# A minibinder against 8-oxo-dGTP diphosphatase

A tryptophan in a loop of 8-oxo-dGTP diphosphatase from Octadecabacter offers its broad indole ring at a site otherwise rich in prolines and arginines. A 74-residue minibinder addresses this surface.

Target: MGTGFHGAKAAVFIGTQLLIYQRDRGVVWPGYWDFPGGGREMGETPRACLRREVFEEFGLDVPDAAITWGRAIPSMIKPTETAWFFIVHLLHGIERSVRFGDEGQCWALMDVRDVMNLPNLVPALRARLRLWLQDAGAETI

Starting binder: MRETKEEFLAEARSAIKEKRSSGLFRDENGNPAASPETARLYAEEAIEAYEAFYDANLADDDDDDRRRRLDDDD

Structure prediction before any mutation:
Amino acid sequence: MGTGFHGAKAAVFIGTQLLIYQRDRGVVWPGYWDFPGGGREMGETPRACLRREVFEEFGLDVPDAAITWGRAIPSMIKPTETAWFFIVHLLHGIERSVRFGDEGQCWALMDVRDVMNLPNLVPALRARLRLWLQDAGAETI
Amino acid sequence: MRETKEEFLAEARSAIKEKRSSGLFRDENGNPAASPETARLYAEEAIEAYEAFYDANLADDDDDDRRRRLDDDD
């Protein structure tokens, strides 16, 4: 099962706010706000993929226990392939440890309601947040 | 030749329908984990996202390698 996925992304909460970043100008969705995550590397489980990407891009260590919800969903790029979407909860204050990598222009913390209303949020992410909010989100927000 | 927009969206709808029929969105244990209504709402919004993705990345049929090098880390 772990060999059948394209990549992983997460809504990463630091306290009550989501960690988001602005995409570079030379890529698809230039300047759009995106969630931490990325493409699978050889041999990774979905959780390992997510943890590696968050560490590489933000310098944050995501404990397994911080990953509280995950779903296999259709990949946006290849609908017949699988992507993973996770919800991560990190303690308020951990943002002081962020070391932002070279991918992206900047990062920010934003309430989920404001993220849902961003005109320049990567389009698939709104659908993913809605999936979580309708499935289990009332229990954690 | 490259897929047309209509062909790409039809394929996306078919793939989403297949995943809905096969026990839809799975949790980490492989169990189906979305209600039919939640899956329907997701599918509607996802199709809009696939359309936006096509328009931004696939409408140009002259550069297959360029499209593959664009961001695909979902």

All structures and outcomes here come from computational prediction, with no assay behind them. Each mutant is built on the current lead and compared with it. Swaps always refer to binder residues.

## Ala34Thr

Ala34Thr is predicted to be an improved binder and becomes the current lead. The loop alanine only grazes target Leu131 and Asp135. Threonine hydrogen-bonds to target Arg71, a gain that apparently outweighs binder Asp74 losing its bond to the target Ile77 backbone.

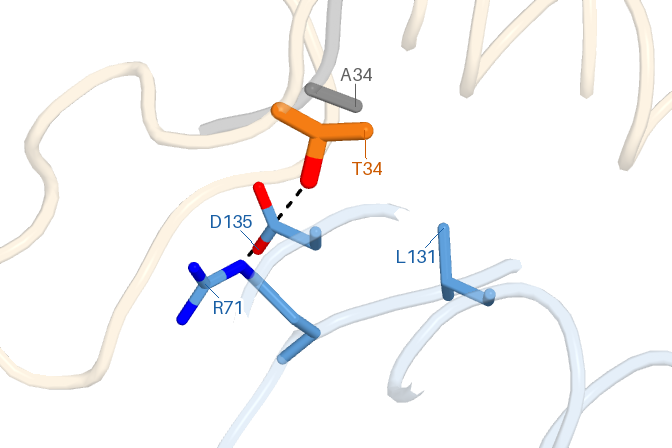
Ala34Thr beside target Arg71, Leu131 and Asp135, with the old side chain gray, the new one orange and target residues blue. Each close-up shows one of several predicted models, with close polar atoms joined by dashes; a bond that most other predictions lack is treated as absent in the text.

## Glu45Phe

Glu45Phe leaves predicted binding about equally strong, and the lead stands. In helix 2, glutamate rests on target Ala127 and forms a salt bridge with Arg130. Phenylalanine lies against both, so nonpolar contact may compensate for the lost charge pair.

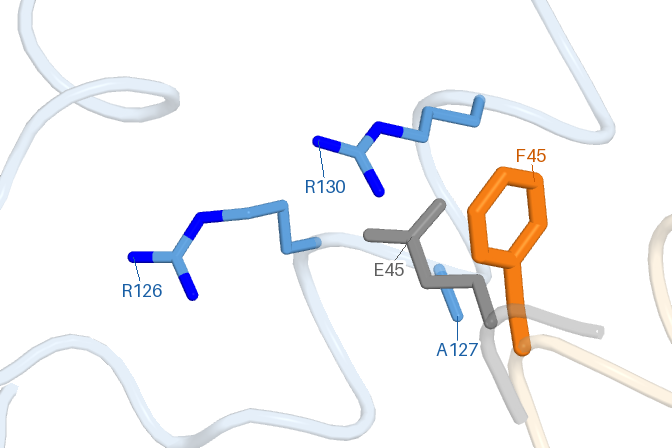
Glu45Phe with target Arg126, Ala127 and Arg130.

## Arg68Lys

With Arg68Lys, computed affinity is similar to that of the current lead, which stays. This helix 3 arginine merely brushes target Val28, and lysine finds no lasting partner. There seems little at stake here.

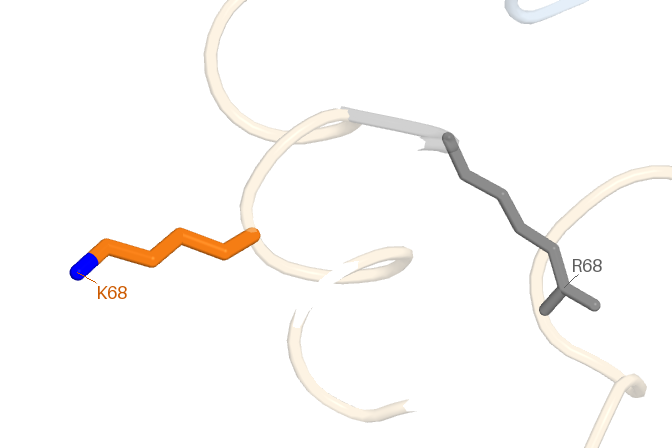
Arg68Lys, with the old binder laid onto the new pose and no target residue near enough to draw.

## Lys19Phe

The predicted verdict on Lys19Phe is an impaired binder, and it is dropped. The helix 1 lysine hydrogen-bonds to target Thr82, whereas phenylalanine presses against Ile73, Pro74 and Thr82. The rigid ring may suit this spot less well than a flexible chain, despite its added contacts.

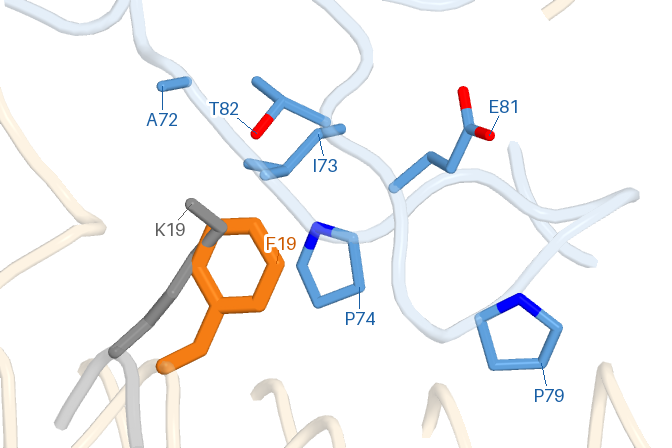
Lys19Phe with target Ala72, Ile73, Pro74, Pro79, Glu81 and Thr82.

## Glu28Tyr + Phe53Tyr

Glu28Tyr + Phe53Tyr makes for a weaker binder in the model and is set aside. Loop residue 28 still meets target Arg47, Trp84 and Phe86, but tyrosine forfeits the salt bridge to Arg47. In helix 2, Tyr53 keeps target Met76 and Ile77 and adds Trp29. The lost charge pair is a plausible cause, though neither swap is tested alone.

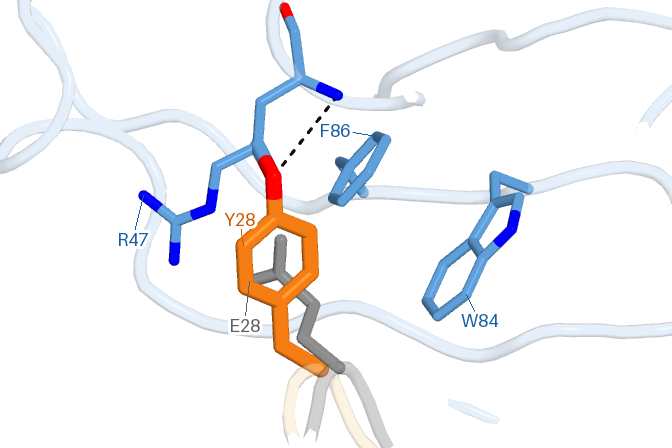
Glu28Tyr with target Arg47, Trp84 and Phe86.

## Ala15Leu + Asp73Gln

For Ala15Leu + Asp73Gln, expected affinity is lower, so the lead is unchanged. Leucine extends the helix 1 contact from target Pro79 to Thr80. In the binder's tail, Gln73 escapes the like charge of target Asp34, touches Ile77 and makes a backbone hydrogen bond to Lys9. The salt bridge to target Arg23 passes from binder residue 73 to Asp72. These contacts do not explain the decline.

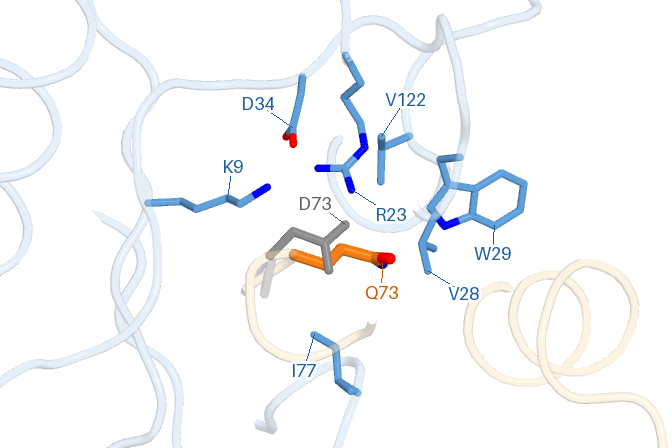
Asp73Gln with target Lys9, Arg23, Val28, Trp29, Asp34, Ile77 and Val122.

## Ala33Ser

Ala33Ser is modelled as an impaired binder and is not kept. This loop alanine lies against target Arg71 and hydrogen-bonds to it through its backbone. Serine makes only glancing contact with target Arg71 and Asp135. Losing both the bond and the close fit may be the cost.

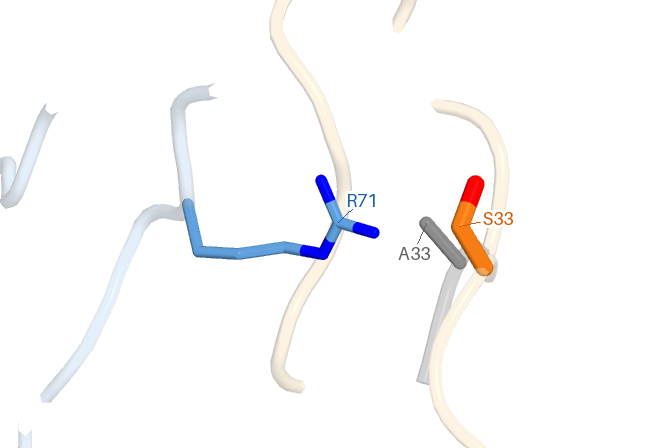
Ala33Ser beside target Arg71.

## Ala33Gly

Ala33Gly yields an equally good binder by prediction, leaving the lead in place. Glycine gives up the methyl contact with target Arg71 but preserves the backbone hydrogen bond. The methyl group therefore seems dispensable while that bond holds.

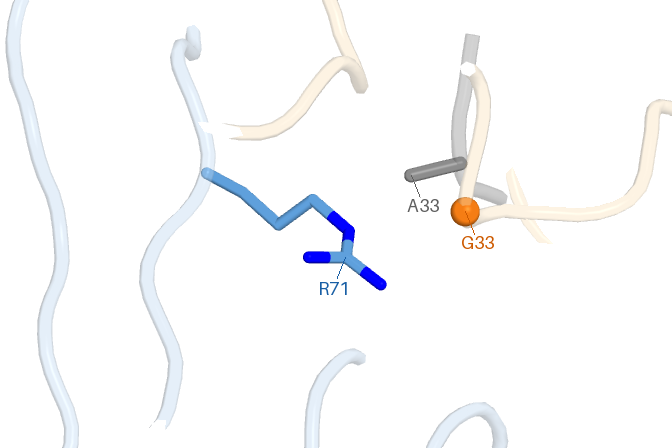
Ala33Gly beside target Arg71.

## Ala33Arg + Ala46Leu

Computed affinity for Ala33Arg + Ala46Leu is similar to the lead's, and neither swap is adopted. Arg33 lies against target Arg71 without the backbone bond. In helix 2, Leu46 reaches target Pro74, where alanine had no stable contact. A gain could be masking a loss, or either kind of contact with Arg71 may suffice.

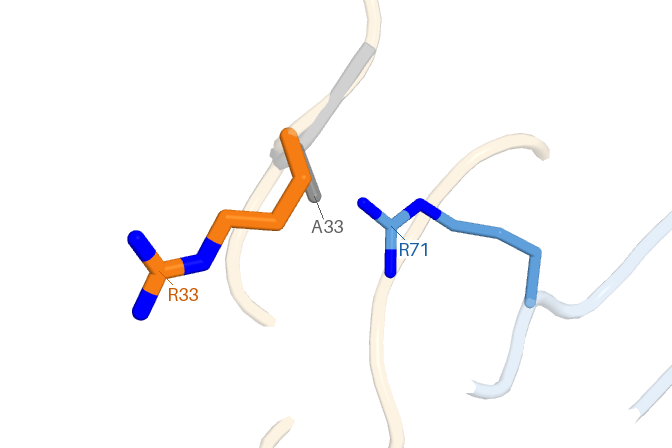
Ala33Arg beside target Arg71.

## Ala46Glu

The prediction for Ala46Glu is a severely impaired binder, and it is discarded. Alanine has no regular partner here, yet with glutamate the model cannot place the binder reliably. Since the leucine mutant is tolerated, size is an unlikely cause. Burying a charge near target Pro74 and Met76 may be the problem.

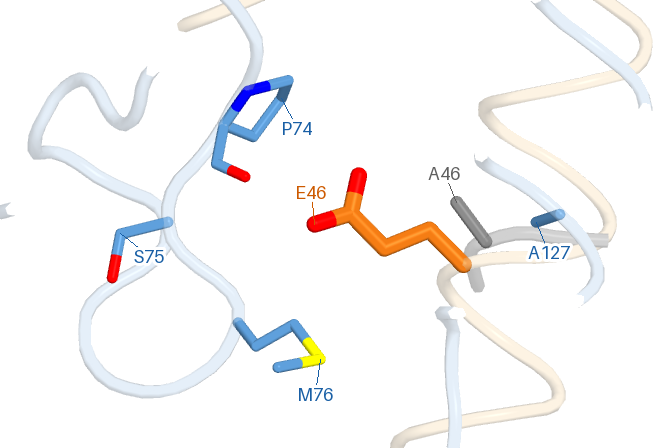
Ala46Glu with target Pro74, Ser75, Met76 and Ala127.

## Phe53Met

Phe53Met leaves the binder about as strong in prediction, and phenylalanine stays. The ring contacts target Met76 and Ile77, while methionine contacts Trp29 and Met76. Binder Ala52 gains target Pro123 as binder Asn57 loses target Val28. A flexible hydrophobic chain seems an adequate substitute.

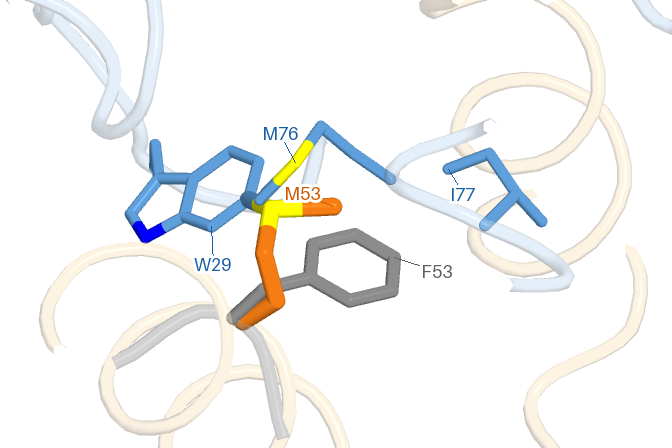
Phe53Met with target Trp29, Met76 and Ile77.

## Tyr50Arg

With Tyr50Arg, predicted affinity is higher, and this mutant becomes the current lead. The helix 2 tyrosine covers target Ser75, Met76 and Pro79 and hydrogen-bonds to the Ser75 backbone. Arginine retains Met76 and Pro79 and bonds to the Met76 backbone instead. Its flexible donor may suit this loop better, although contacts also shift elsewhere, including binder Lys19 settling against target Thr80.

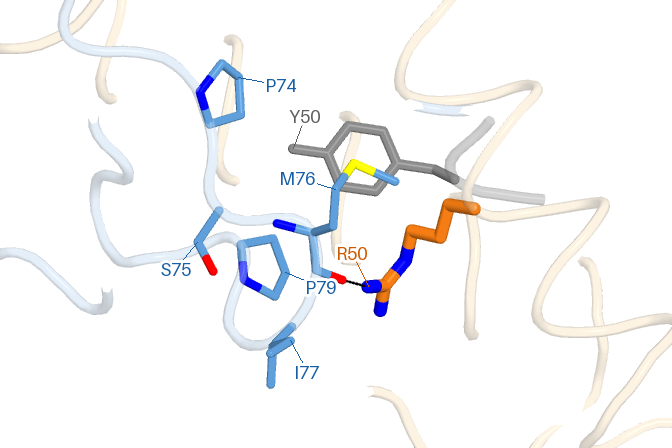
Tyr50Arg with target Pro74, Ser75, Met76, Ile77 and Pro79.

## Lys19Met + Asn57His

Lys19Met + Asn57His rates as an improved binder in the model and takes over as lead. Methionine keeps lysine's contact with target Thr80 and adds Glu81. In helix 2, histidine keeps asparagine's contact with target Val28, adds Trp29 and hydrogen-bonds to the Trp29 backbone. Either swap could account for the gain.

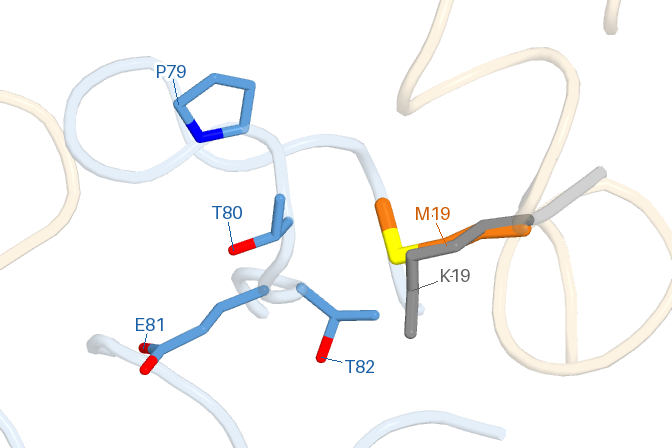
Lys19Met with target Pro79, Thr80, Glu81 and Thr82.

## Tyr42Phe + Ala46Gln

Tyr42Phe + Ala46Gln produces a stronger predicted binder, and both swaps are carried forward. In helix 2, phenylalanine occupies the same largely nonpolar patch as tyrosine: target Ile73, Pro74, Ala127, Arg128 and Leu131. Where Ala46 only skims target Met76, glutamine rests against it and hydrogen-bonds to the Pro74 backbone. A neutral amide can donate to a carbonyl as glutamate cannot, but the benefit cannot be assigned to one swap. Binder Thr38 also gains a bond to target Gln134.

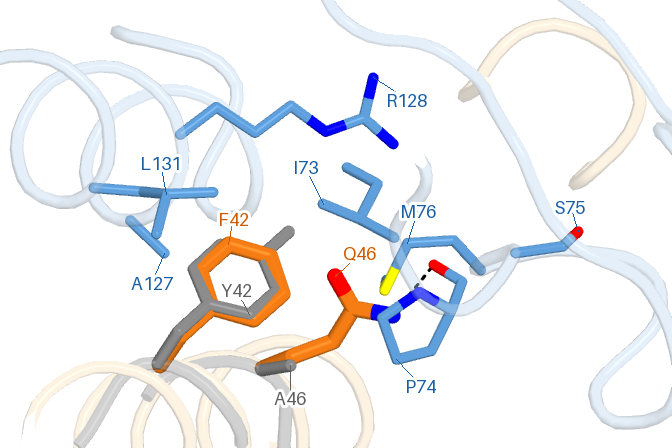
Tyr42Phe + Ala46Gln with target Ile73, Pro74, Ser75, Met76, Ala127, Arg128 and Leu131.

## Phe42Gln + Phe53His

For Phe42Gln + Phe53His, expected affinity is far lower, and the lead is retained. Phe42 had filled the patch around target Ile73 and Leu131, and Phe53 had covered target Val28 and Trp29. The mutant has no dependable docked structure. Making both hydrophobic anchors polar probably undermines the interface, though their shares are unknown.

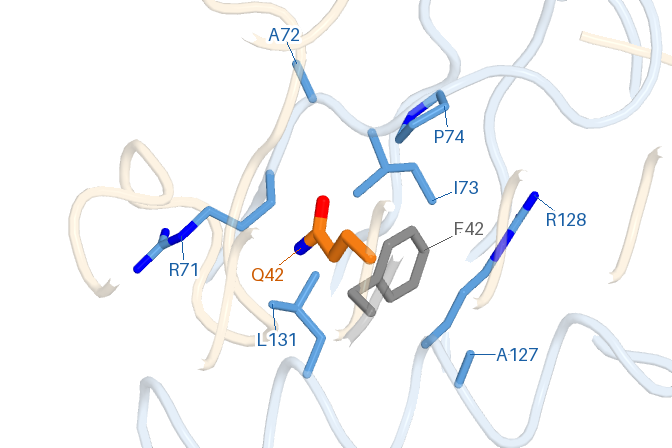
Phe42Gln laid onto the earlier design's pose, with target Arg71, Ala72, Ile73, Pro74, Ala127, Arg128 and Leu131.

## Met19Asn + His57Ile

Met19Asn + His57Ile is predicted to be a greatly impaired binder and is dropped. Methionine lies against target Thr80 and Glu81, while the shorter asparagine scarcely reaches Pro79 and Thr80. Ile57 keeps target Val28 but cannot make histidine's bond to the Trp29 backbone, and binder Ala56 also loses target Trp29. Loosening at either site could be responsible.

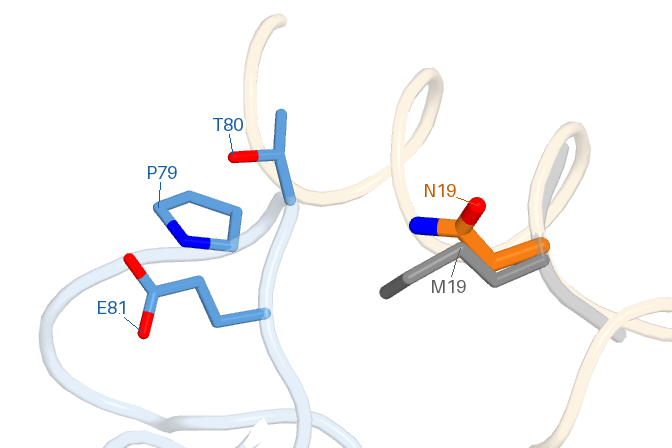
Met19Asn with target Pro79, Thr80 and Glu81.

## The resulting design

The best design combines Lys19Met + Ala34Thr + Tyr42Phe + Ala46Gln + Tyr50Arg + Asn57His. It is predicted to bind far better than the start, with a confidently modelled interface.

Final binder: MRETKEEFLAEARSAIKEMRSSGLFRDENGNPATSPETARLFAEEQIEAREAFYDAHLADDDDDDRRRRLDDDD

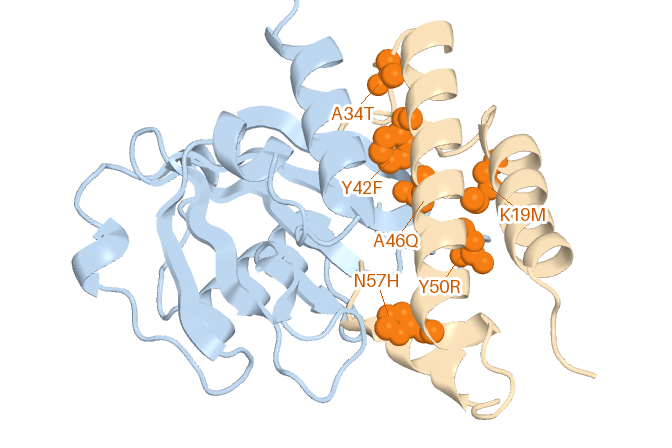
The final complex, with the target pale blue, the binder pale orange and side chains that differ from the start as orange spheres.

## What this target wants

The predictions favor hydrophobic anchors on helix 2: phenylalanine at binder position 42, against target Ile73 and Leu131, and phenylalanine or methionine at 53, near target Trp29. Around these they favor donors that reach the target backbone: Gln46 to Pro74, Arg50 to Met76 and His57 to Trp29. Position 19 appears to prefer a long, flexible chain such as methionine.

In the binder's loop, the predictions favor Thr34 bonding to target Arg71, alanine or glycine at 33, and keeping Glu28 paired with target Arg47. Binder positions 45 and 68 tolerate the swaps tried.

They argue against glutamate at 46, serine at 33, phenylalanine at 19, and making both anchors polar. Only Ala34Thr and Tyr50Arg show predicted gains in isolation, so the other gains are best read as belonging to pairs.